# Substitutions in a nanobody against a transcription factor protein

Target, a transcription factor protein (possibly one domain of it): MIQGMETEQRVDLLLSLTNVRSESQISALKRHFVDGLNASACAAFEGIPESNFQRVIDRVQEVDAKIEQIKDLDWARFKSEK

Starting nanobody, numbered sequentially along the chain: QVQLVESGGGLVQAGGSLRLSCAASGSISNFFLMGWYRQAPGKQREVVATSFIGFPPDYADSVKGRFTISRDNDKNTVDLQMNNLKPEDTADYYCRAIRYEGGYYSEHYWGQGTQVTVSS

Modelled complex:
């Protein structure tokens, strides 16, 4: 995921694959990936501990990495099946 | 409607300097975020530097110590001083502004971009 370059819809889909439910953490996550605030500023803005927020970032990034791997496998299949 | 207009791009030799400027026009002011992004050919757009109200400026690791963001809230401008430029800094540079409404809603504005080319 790229800081400040994601859509709310994509972030919501990724979150649906996690157990993250806190409104303040979800809002902080969108400030980071959609709006482009750094992790420290996001945590301060929502009044949550930065270490707790960093764990949320890491979890969403893990889900994203697996989705990107699936996309790469599908793209390779399309190129070979021409 | 808000318009962001970038200026200051151009061709420069490696080791040189450029100053980018971005002005926000229109009736809206007091943006929470003003900043700079860049996109090199064949790459994804990335954050370069951001200025937030109430926080220190943030920089990409690749530009720390070389680039300085500065902001004038009275003029609704954000500048990027780029020193010790490298060929890897070649990209289209985009101004961004964000205004918050109601604490959870954000309005995003992008400029049209200005090209920076750093020759070796």
């Amino acid at each position: 995921m790229i800081q400040g370059m994601e859509t709310e819809q994509r972030v919501d889909l990724l979150l649906s694959l996690t157990n993250v439910r806190s409104e303040s953490q979800i809002s902080a996550l969108k400030r980071h990936f959609v709006d482009g605030l750094n992790a420290s500023a996001c945590a301060a803005f929502e009044g949550i501990p930065e270490s707790n927020f960093q764990r949320v970032i890491d979890r969403v990034q893990e889900v994203d990495a697996k989705i990107e791997q699936i996309k790469d496998l599908d793209w390779a299949r399309f190129k070979s099946e021409k | 409607q808000v318009q962001l207009v970038e200026s200051g791009g151009g061709l420069v030799q490696a080791g040189g300097s450029l100053r980018l400027s971005c002005a926000a026009s229109g009736s809206i002011s007091n943006f929470f975020l003003m900043g700079w992004y860049r996109q090199a050919p064949g790459k994804q757009r990335e954050v370069v530097a951001t200025s937030f109200i109430g926080f220190p400026p943030d920089y990409a690791d690749s530009v720390k110590g070389r680039f300085t963001i500065s902001r004038d809230n009275d003029k609704n401008t954000v500048d990027l001083q780029m020193n010790n430029l490298k060929p890897e800094d070649t990209a289209d540079y985009y101004c961004r502004a964000i205004r918050y409404e109601g604490g959870y809603y954000s309005e995003h504005y992008w400029g049209q971009g200005t090209q920076v080319t750093v020759s070796s």

All structures and binding outcomes here are computer predictions, not laboratory measurements.

## 1. What does p.His108Arg do in CDR3?

Predicted binding is about the same, and the substitution is not kept. The nanobody's His108 hydrogen-bonds to target Asp35 and rests against it and Val34. Arginine keeps the Val34 contact and forms salt bridges with target Glu8 and Asp35, apparently an even trade.

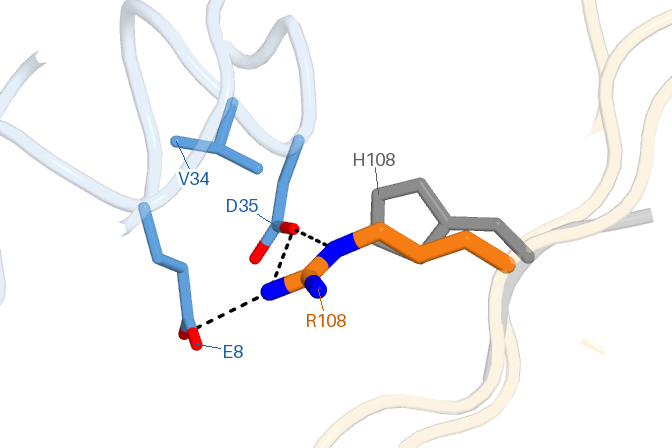
p.His108Arg near Glu8, Val34 and Asp35, with the old side chain gray, the new one orange and target residues blue. Dashes in these pictures mark polar contacts in a single prediction; only those that persist from model to model count as bonds in the text.

## 2. How does CDR3 respond to p.Arg96Lys with p.Ser106Val?

The mutant underperforms in silico and is dropped. Arg96 hydrogen-bonds to the target backbone at Gly4, Val34 and Asp35, and Ser106 to Asp35. Lysine lacks arginine's broad hydrogen-bonding head and valine has no hydroxyl. Either could matter, but the mutant cannot be placed reliably.

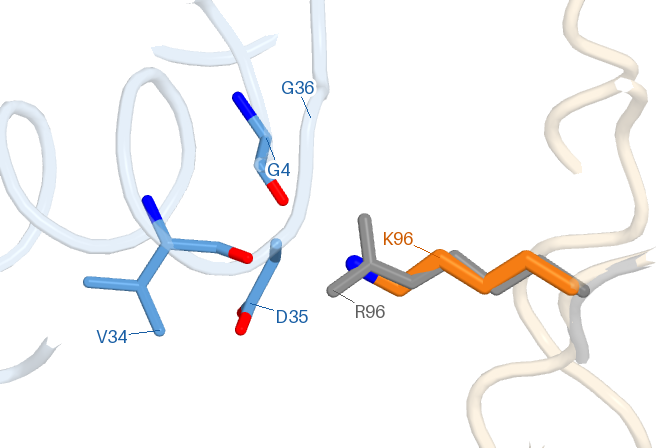
p.Arg96Lys overlaid on the earlier pose, near target Gly4, Val34, Asp35 and Gly36.

## 3. What follows from p.Phe32Leu in CDR1 and p.Tyr100His in CDR3?

The modelled interaction gets weaker, so the starting design stays. Phe32 lies against target Leu37 and Phe45, while Tyr100 touches Phe45 and hydrogen-bonds to Asp35. Smaller replacements may cover this hydrophobic patch less well, though the mutant's position is too uncertain to tell.

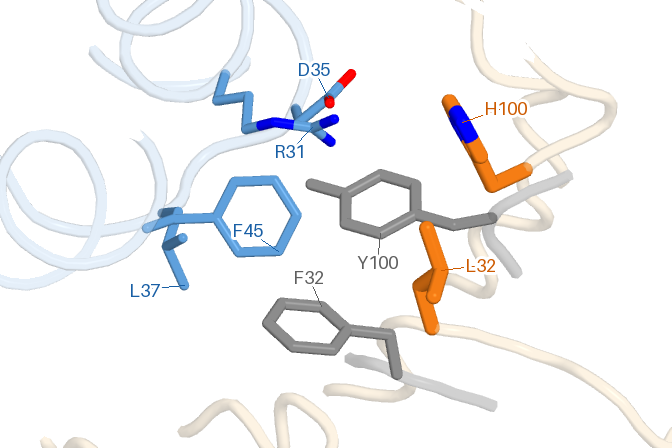
p.Tyr100His and p.Phe32Leu with target Arg31, Asp35, Leu37 and Phe45.

## 4. How do p.Tyr100Met and p.Tyr105His fare in CDR3?

Predicted binding is stronger, making this the best design so far. Met100 gives up tyrosine's hydrogen bond to target Asp35 but fits against Arg31 and Phe45. Where Tyr105 had no stable contact, His105 hydrogen-bonds to target Glu8. Flexible packing and a new polar anchor could both contribute.

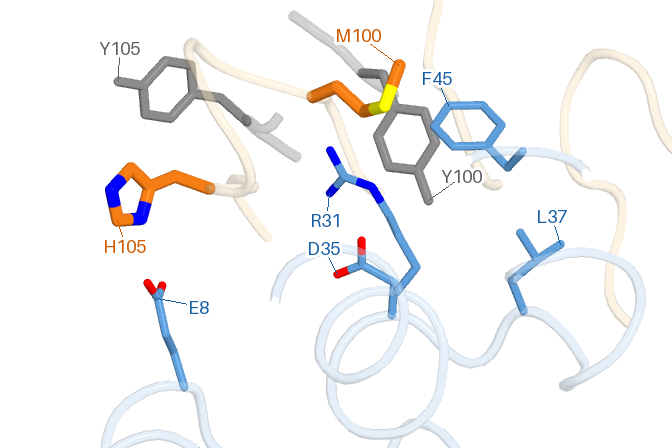
p.Tyr100Met and p.Tyr105His with target Glu8, Arg31, Asp35, Leu37 and Phe45.

## 5. What happens with p.Phe52His in CDR2?

Predicted binding is much weaker, and Phe52 stays. Its ring sits against target Asp35, Gly36 and Leu37, whereas the mutant finds no dependable placement. Histidine is probably too polar for the surface around Leu37.

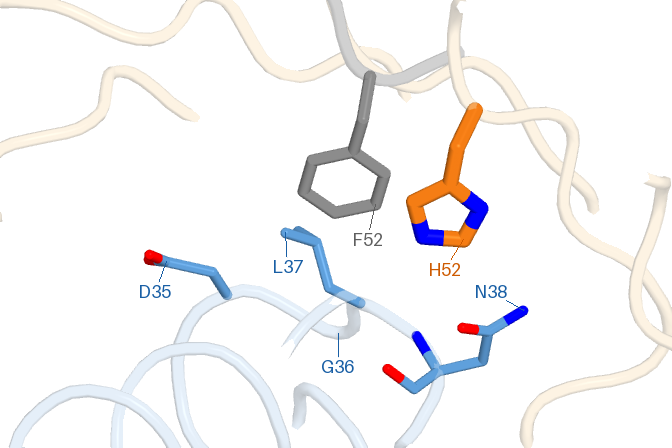
p.Phe52His beside target Asp35, Gly36, Leu37 and Asn38.

## 6. What about p.Phe55Tyr in CDR2 with p.His105Asn in CDR3?

This mutant underperforms badly in silico and is discarded. Phe55 covers target Leu37, Ala41 and Phe45, where an added hydroxyl may be unwelcome. The shorter asparagine might also miss His105's partner, target Glu8. With no trustworthy pose, both ideas remain guesses.

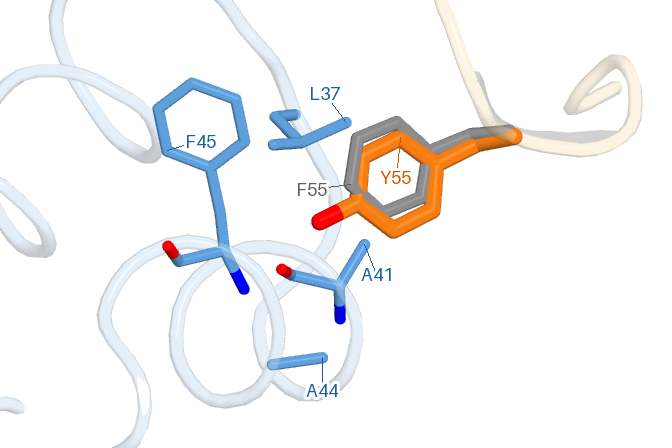
p.Phe55Tyr overlaid on the earlier pose, near target Leu37, Ala41, Ala44 and Phe45.

## 7. What does p.Phe32Asp do in CDR1?

The modelled interaction gets stronger, and the substitution is carried forward. Phe32 touches target Phe45, while Asp32 has no lasting contact. Nearby, the nanobody's Leu33 settles onto target Asp35 and Leu37, and its framework Tyr37 reaches target Gly4, although Phe52 and Phe55 lose some contacts. The benefit may come from this resettling.

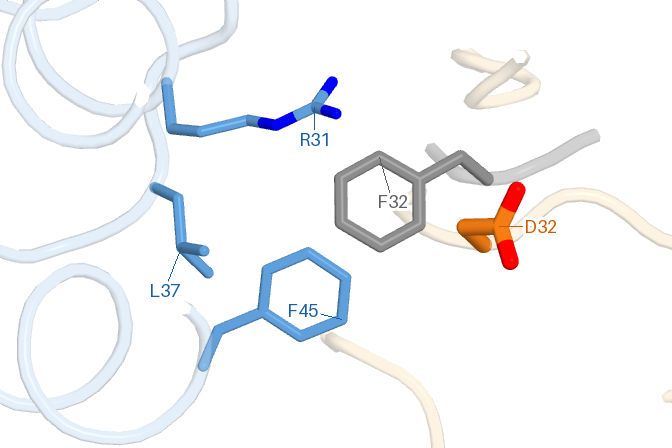
p.Phe32Asp near target Arg31, Leu37 and Phe45.

## 8. How does CDR2 take p.Gly54Arg?

Predicted binding is weaker, so glycine stays. Neither residue holds a contact with the target, leaving the result unexplained at the interface. The loop may rely on glycine's backbone freedom.

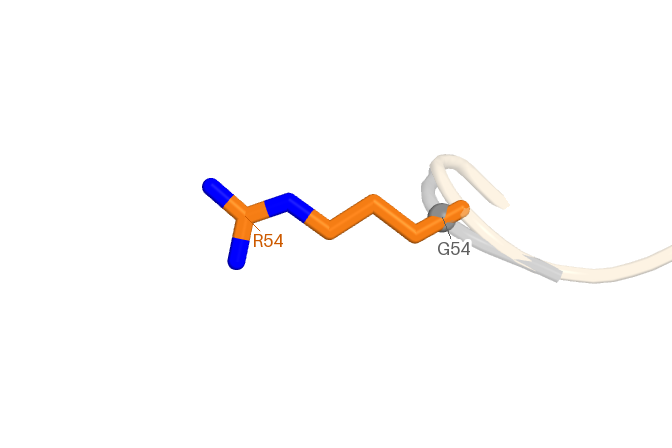
p.Gly54Arg, with no target residue close enough to draw.

## 9. What comes of p.Leu33Met in CDR1 with p.Ser106Thr in CDR3?

The modelled interaction gets far weaker, and neither is kept. Leu33 nestles against target Asp35 and Leu37, but methionine only grazes Gly36, Leu37 and Asn38. Thr106 loses serine's hydrogen bonds to target Arg31 and Asp35. The nanobody's Arg96 also releases the target backbone at Val34 and Asp35, a loss that new contacts elsewhere seem unable to offset.

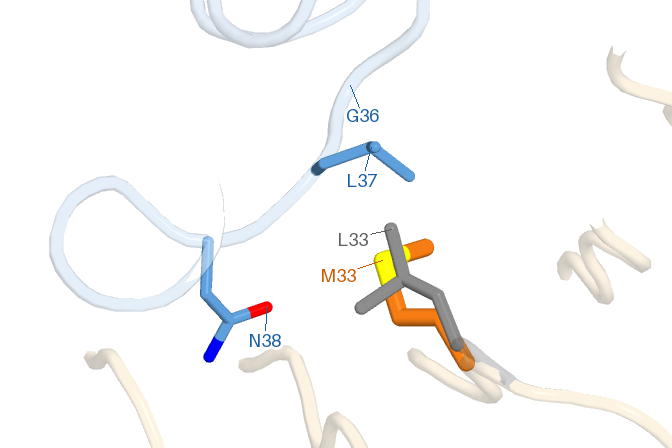
p.Leu33Met near target Gly36, Leu37 and Asn38, with the old binder overlaid on the new pose.

## 10. How does p.Phe52His in CDR2 fare alongside p.Ile98Val in CDR3?

The pair underperforms by a wide margin in silico and is dropped. Phe52 now spans target Leu37 and Phe45, but histidine touches only Leu37. Valine preserves isoleucine's contact with target Asp35. Given mutant 5, histidine is the likelier cause.

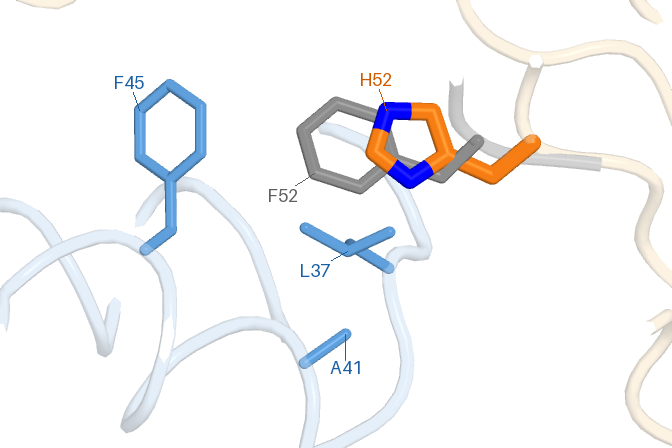
p.Phe52His with target Leu37, Ala41 and Phe45.

## 11. What is the effect of p.Ile53Pro in CDR2 and p.Tyr104Gly in CDR3?

This mutant outperforms in silico and becomes the best design so far. Position 53 has no regular target contact before or after. Tyr104 merely brushes target Glu8, Ser27 and Arg31, whereas the Gly104 backbone hydrogen-bonds to Ser27. The nanobody's His105 also gains hydrogen bonds to target Glu8 and, through its own backbone, Arg31. Removing the ring may let CDR3 approach the helix, though proline could help by stiffening CDR2.

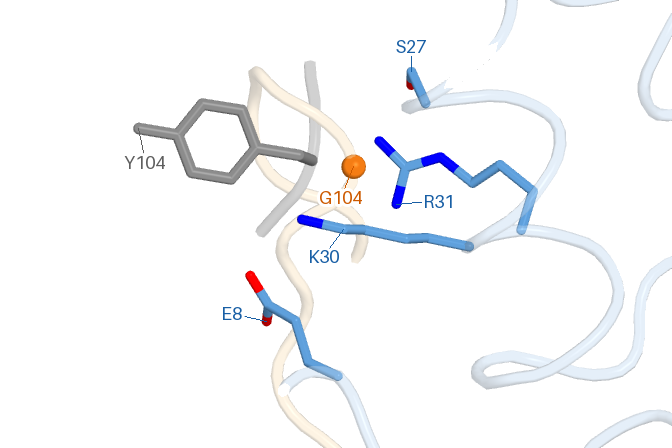
p.Tyr104Gly near target Glu8, Ser27, Lys30 and Arg31.

## 12. What does p.Arg96Phe do at the base of CDR3?

Predicted binding is far weaker, so Arg96 remains. Phenylalanine cannot replace its hydrogen bonds to the target backbone at Gly4, Val34 and Asp35, and only skims Asp35. Framework residues Tyr37 and Trp110 also lose hold of target Gly4 and Met5, respectively. Arginine appears to pin these target segments in place.

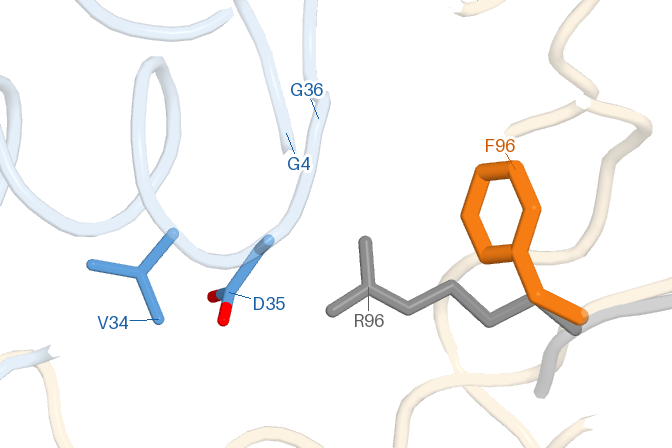
p.Arg96Phe with target Gly4, Val34, Asp35 and Gly36.

## 13. How do p.Leu33Lys in CDR1 and p.His105Lys in CDR3 perform?

The modelled interaction gets much weaker, and both are set aside. Lys33 swaps leucine's packing on target Asp35 and Leu37 for a hydrogen bond to the Asp35 backbone. Lys105 turns histidine's hydrogen bond with target Glu8 into a salt bridge, but lies near the target's positive Lys30. Lost packing, repulsion and lost framework contacts with the target's N-terminus may all contribute.

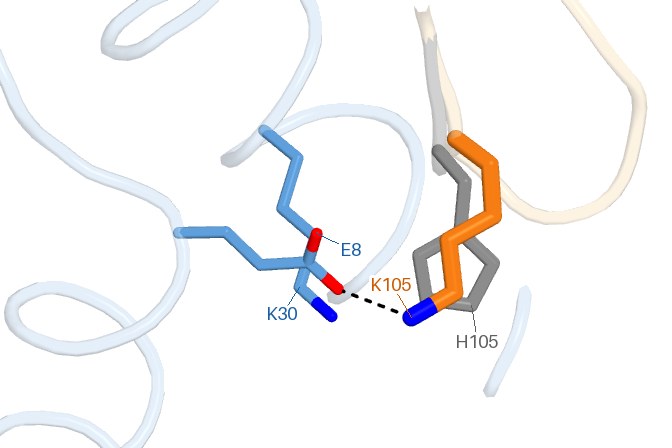
p.His105Lys with target Glu8 and Lys30.

## 14. What happens with p.Phe52Met in CDR2?

Predicted binding is essentially unchanged, and Phe52 is retained. Methionine contacts the same target residues, Leu37 and Phe45. Together with the histidine mutants, this suggests that the position needs hydrophobic bulk more than a ring.

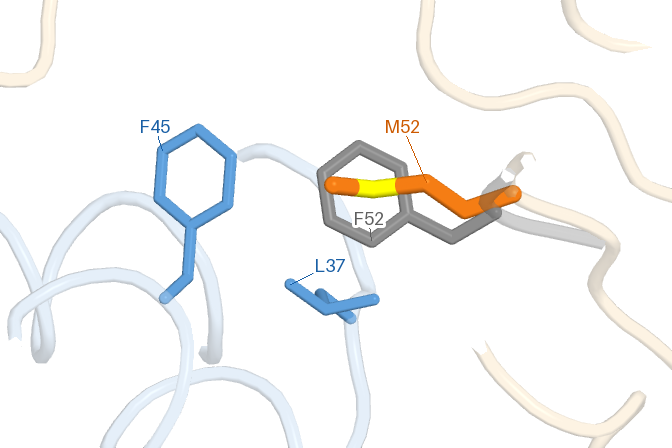
p.Phe52Met beside target Leu37 and Phe45.

## 15. How does CDR3 respond to p.Ser106Tyr?

The mutant underperforms heavily in silico and is not kept. Serine hydrogen-bonds to target Asp35, while the tyrosine version has no convincing bound position. The valine and threonine mutants also lost ground, albeit with second substitutions, so space here is probably tight.

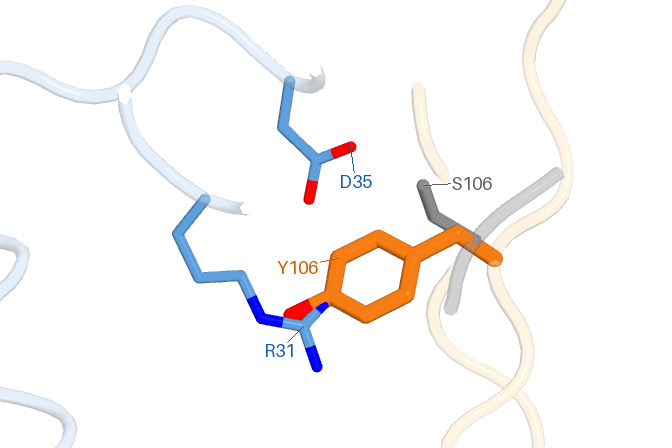
p.Ser106Tyr overlaid on the earlier pose, near target Arg31 and Asp35.

## 16. What does p.Gly103Arg do in CDR3?

The modelled interaction holds roughly level, so glycine stays. Gly103 lightly touches target Ser27 and Lys30, while arginine forms a salt bridge with Glu23. A charge pair at the rim, presumably exposed to water, may be worth little.

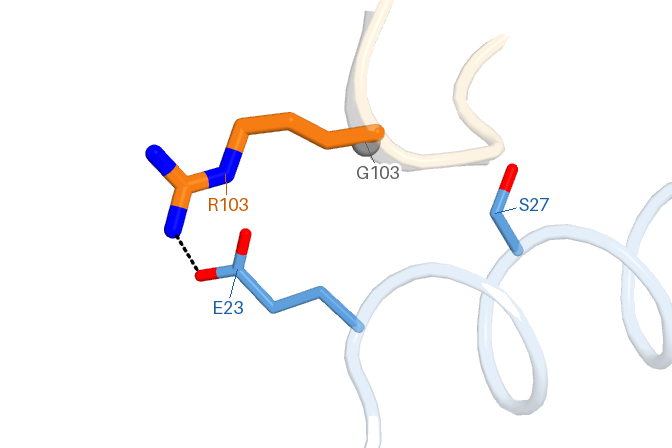
p.Gly103Arg near target Glu23 and Ser27.

## The best design overall

Mutant 11 carries p.Phe32Asp, p.Ile53Pro, p.Tyr100Met, p.Tyr104Gly and p.Tyr105His. Its predicted binding is far stronger than the starting nanobody's, and its interface is modelled with confidence.

Final sequence: QVQLVESGGGLVQAGGSLRLSCAASGSISNFDLMGWYRQAPGKQREVVATSFPGFPPDYADSVKGRFTISRDNDKNTVDLQMNNLKPEDTADYYCRAIRMEGGGHSEHYWGQGTQVTVSS

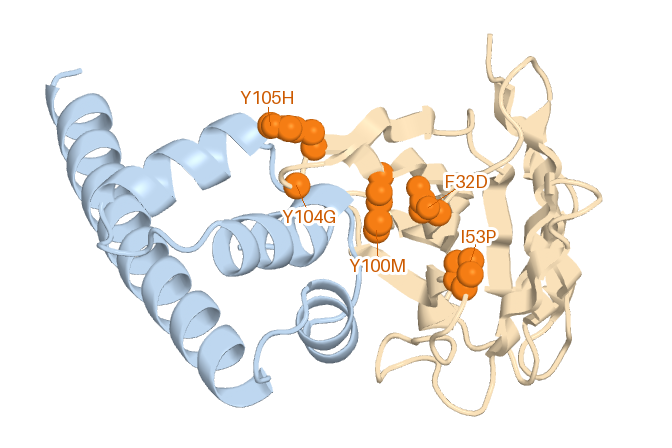
The final complex, with the target pale blue, the nanobody pale orange and side chains that differ from the start as orange spheres.

## What this target wants from a binder

Around target Asp35, the predictions favor precise hydrogen bonding: arginine at nanobody position 96 for the target backbone, a small serine at 106, and histidine or arginine at 108.

For the target patch of Leu37, Ala41, Ala44 and Phe45, they favor hydrophobic side chains: leucine at nanobody position 33, phenylalanine or methionine at 52, phenylalanine at 55 and methionine at 100. Position 32 does better as aspartate than phenylalanine.

Toward target Glu8, Ser27 and Arg31, the favored CDR3 has Gly104 and His105, though each arrived with another substitution. The nanobody's framework Tyr37, Arg45 and Trp110, never varied, hold target Met5.

The predictions argue against histidine at nanobody position 52, bulk at 106, and replacing Arg96 or Gly54. Added salt bridges bring no clear predicted gain.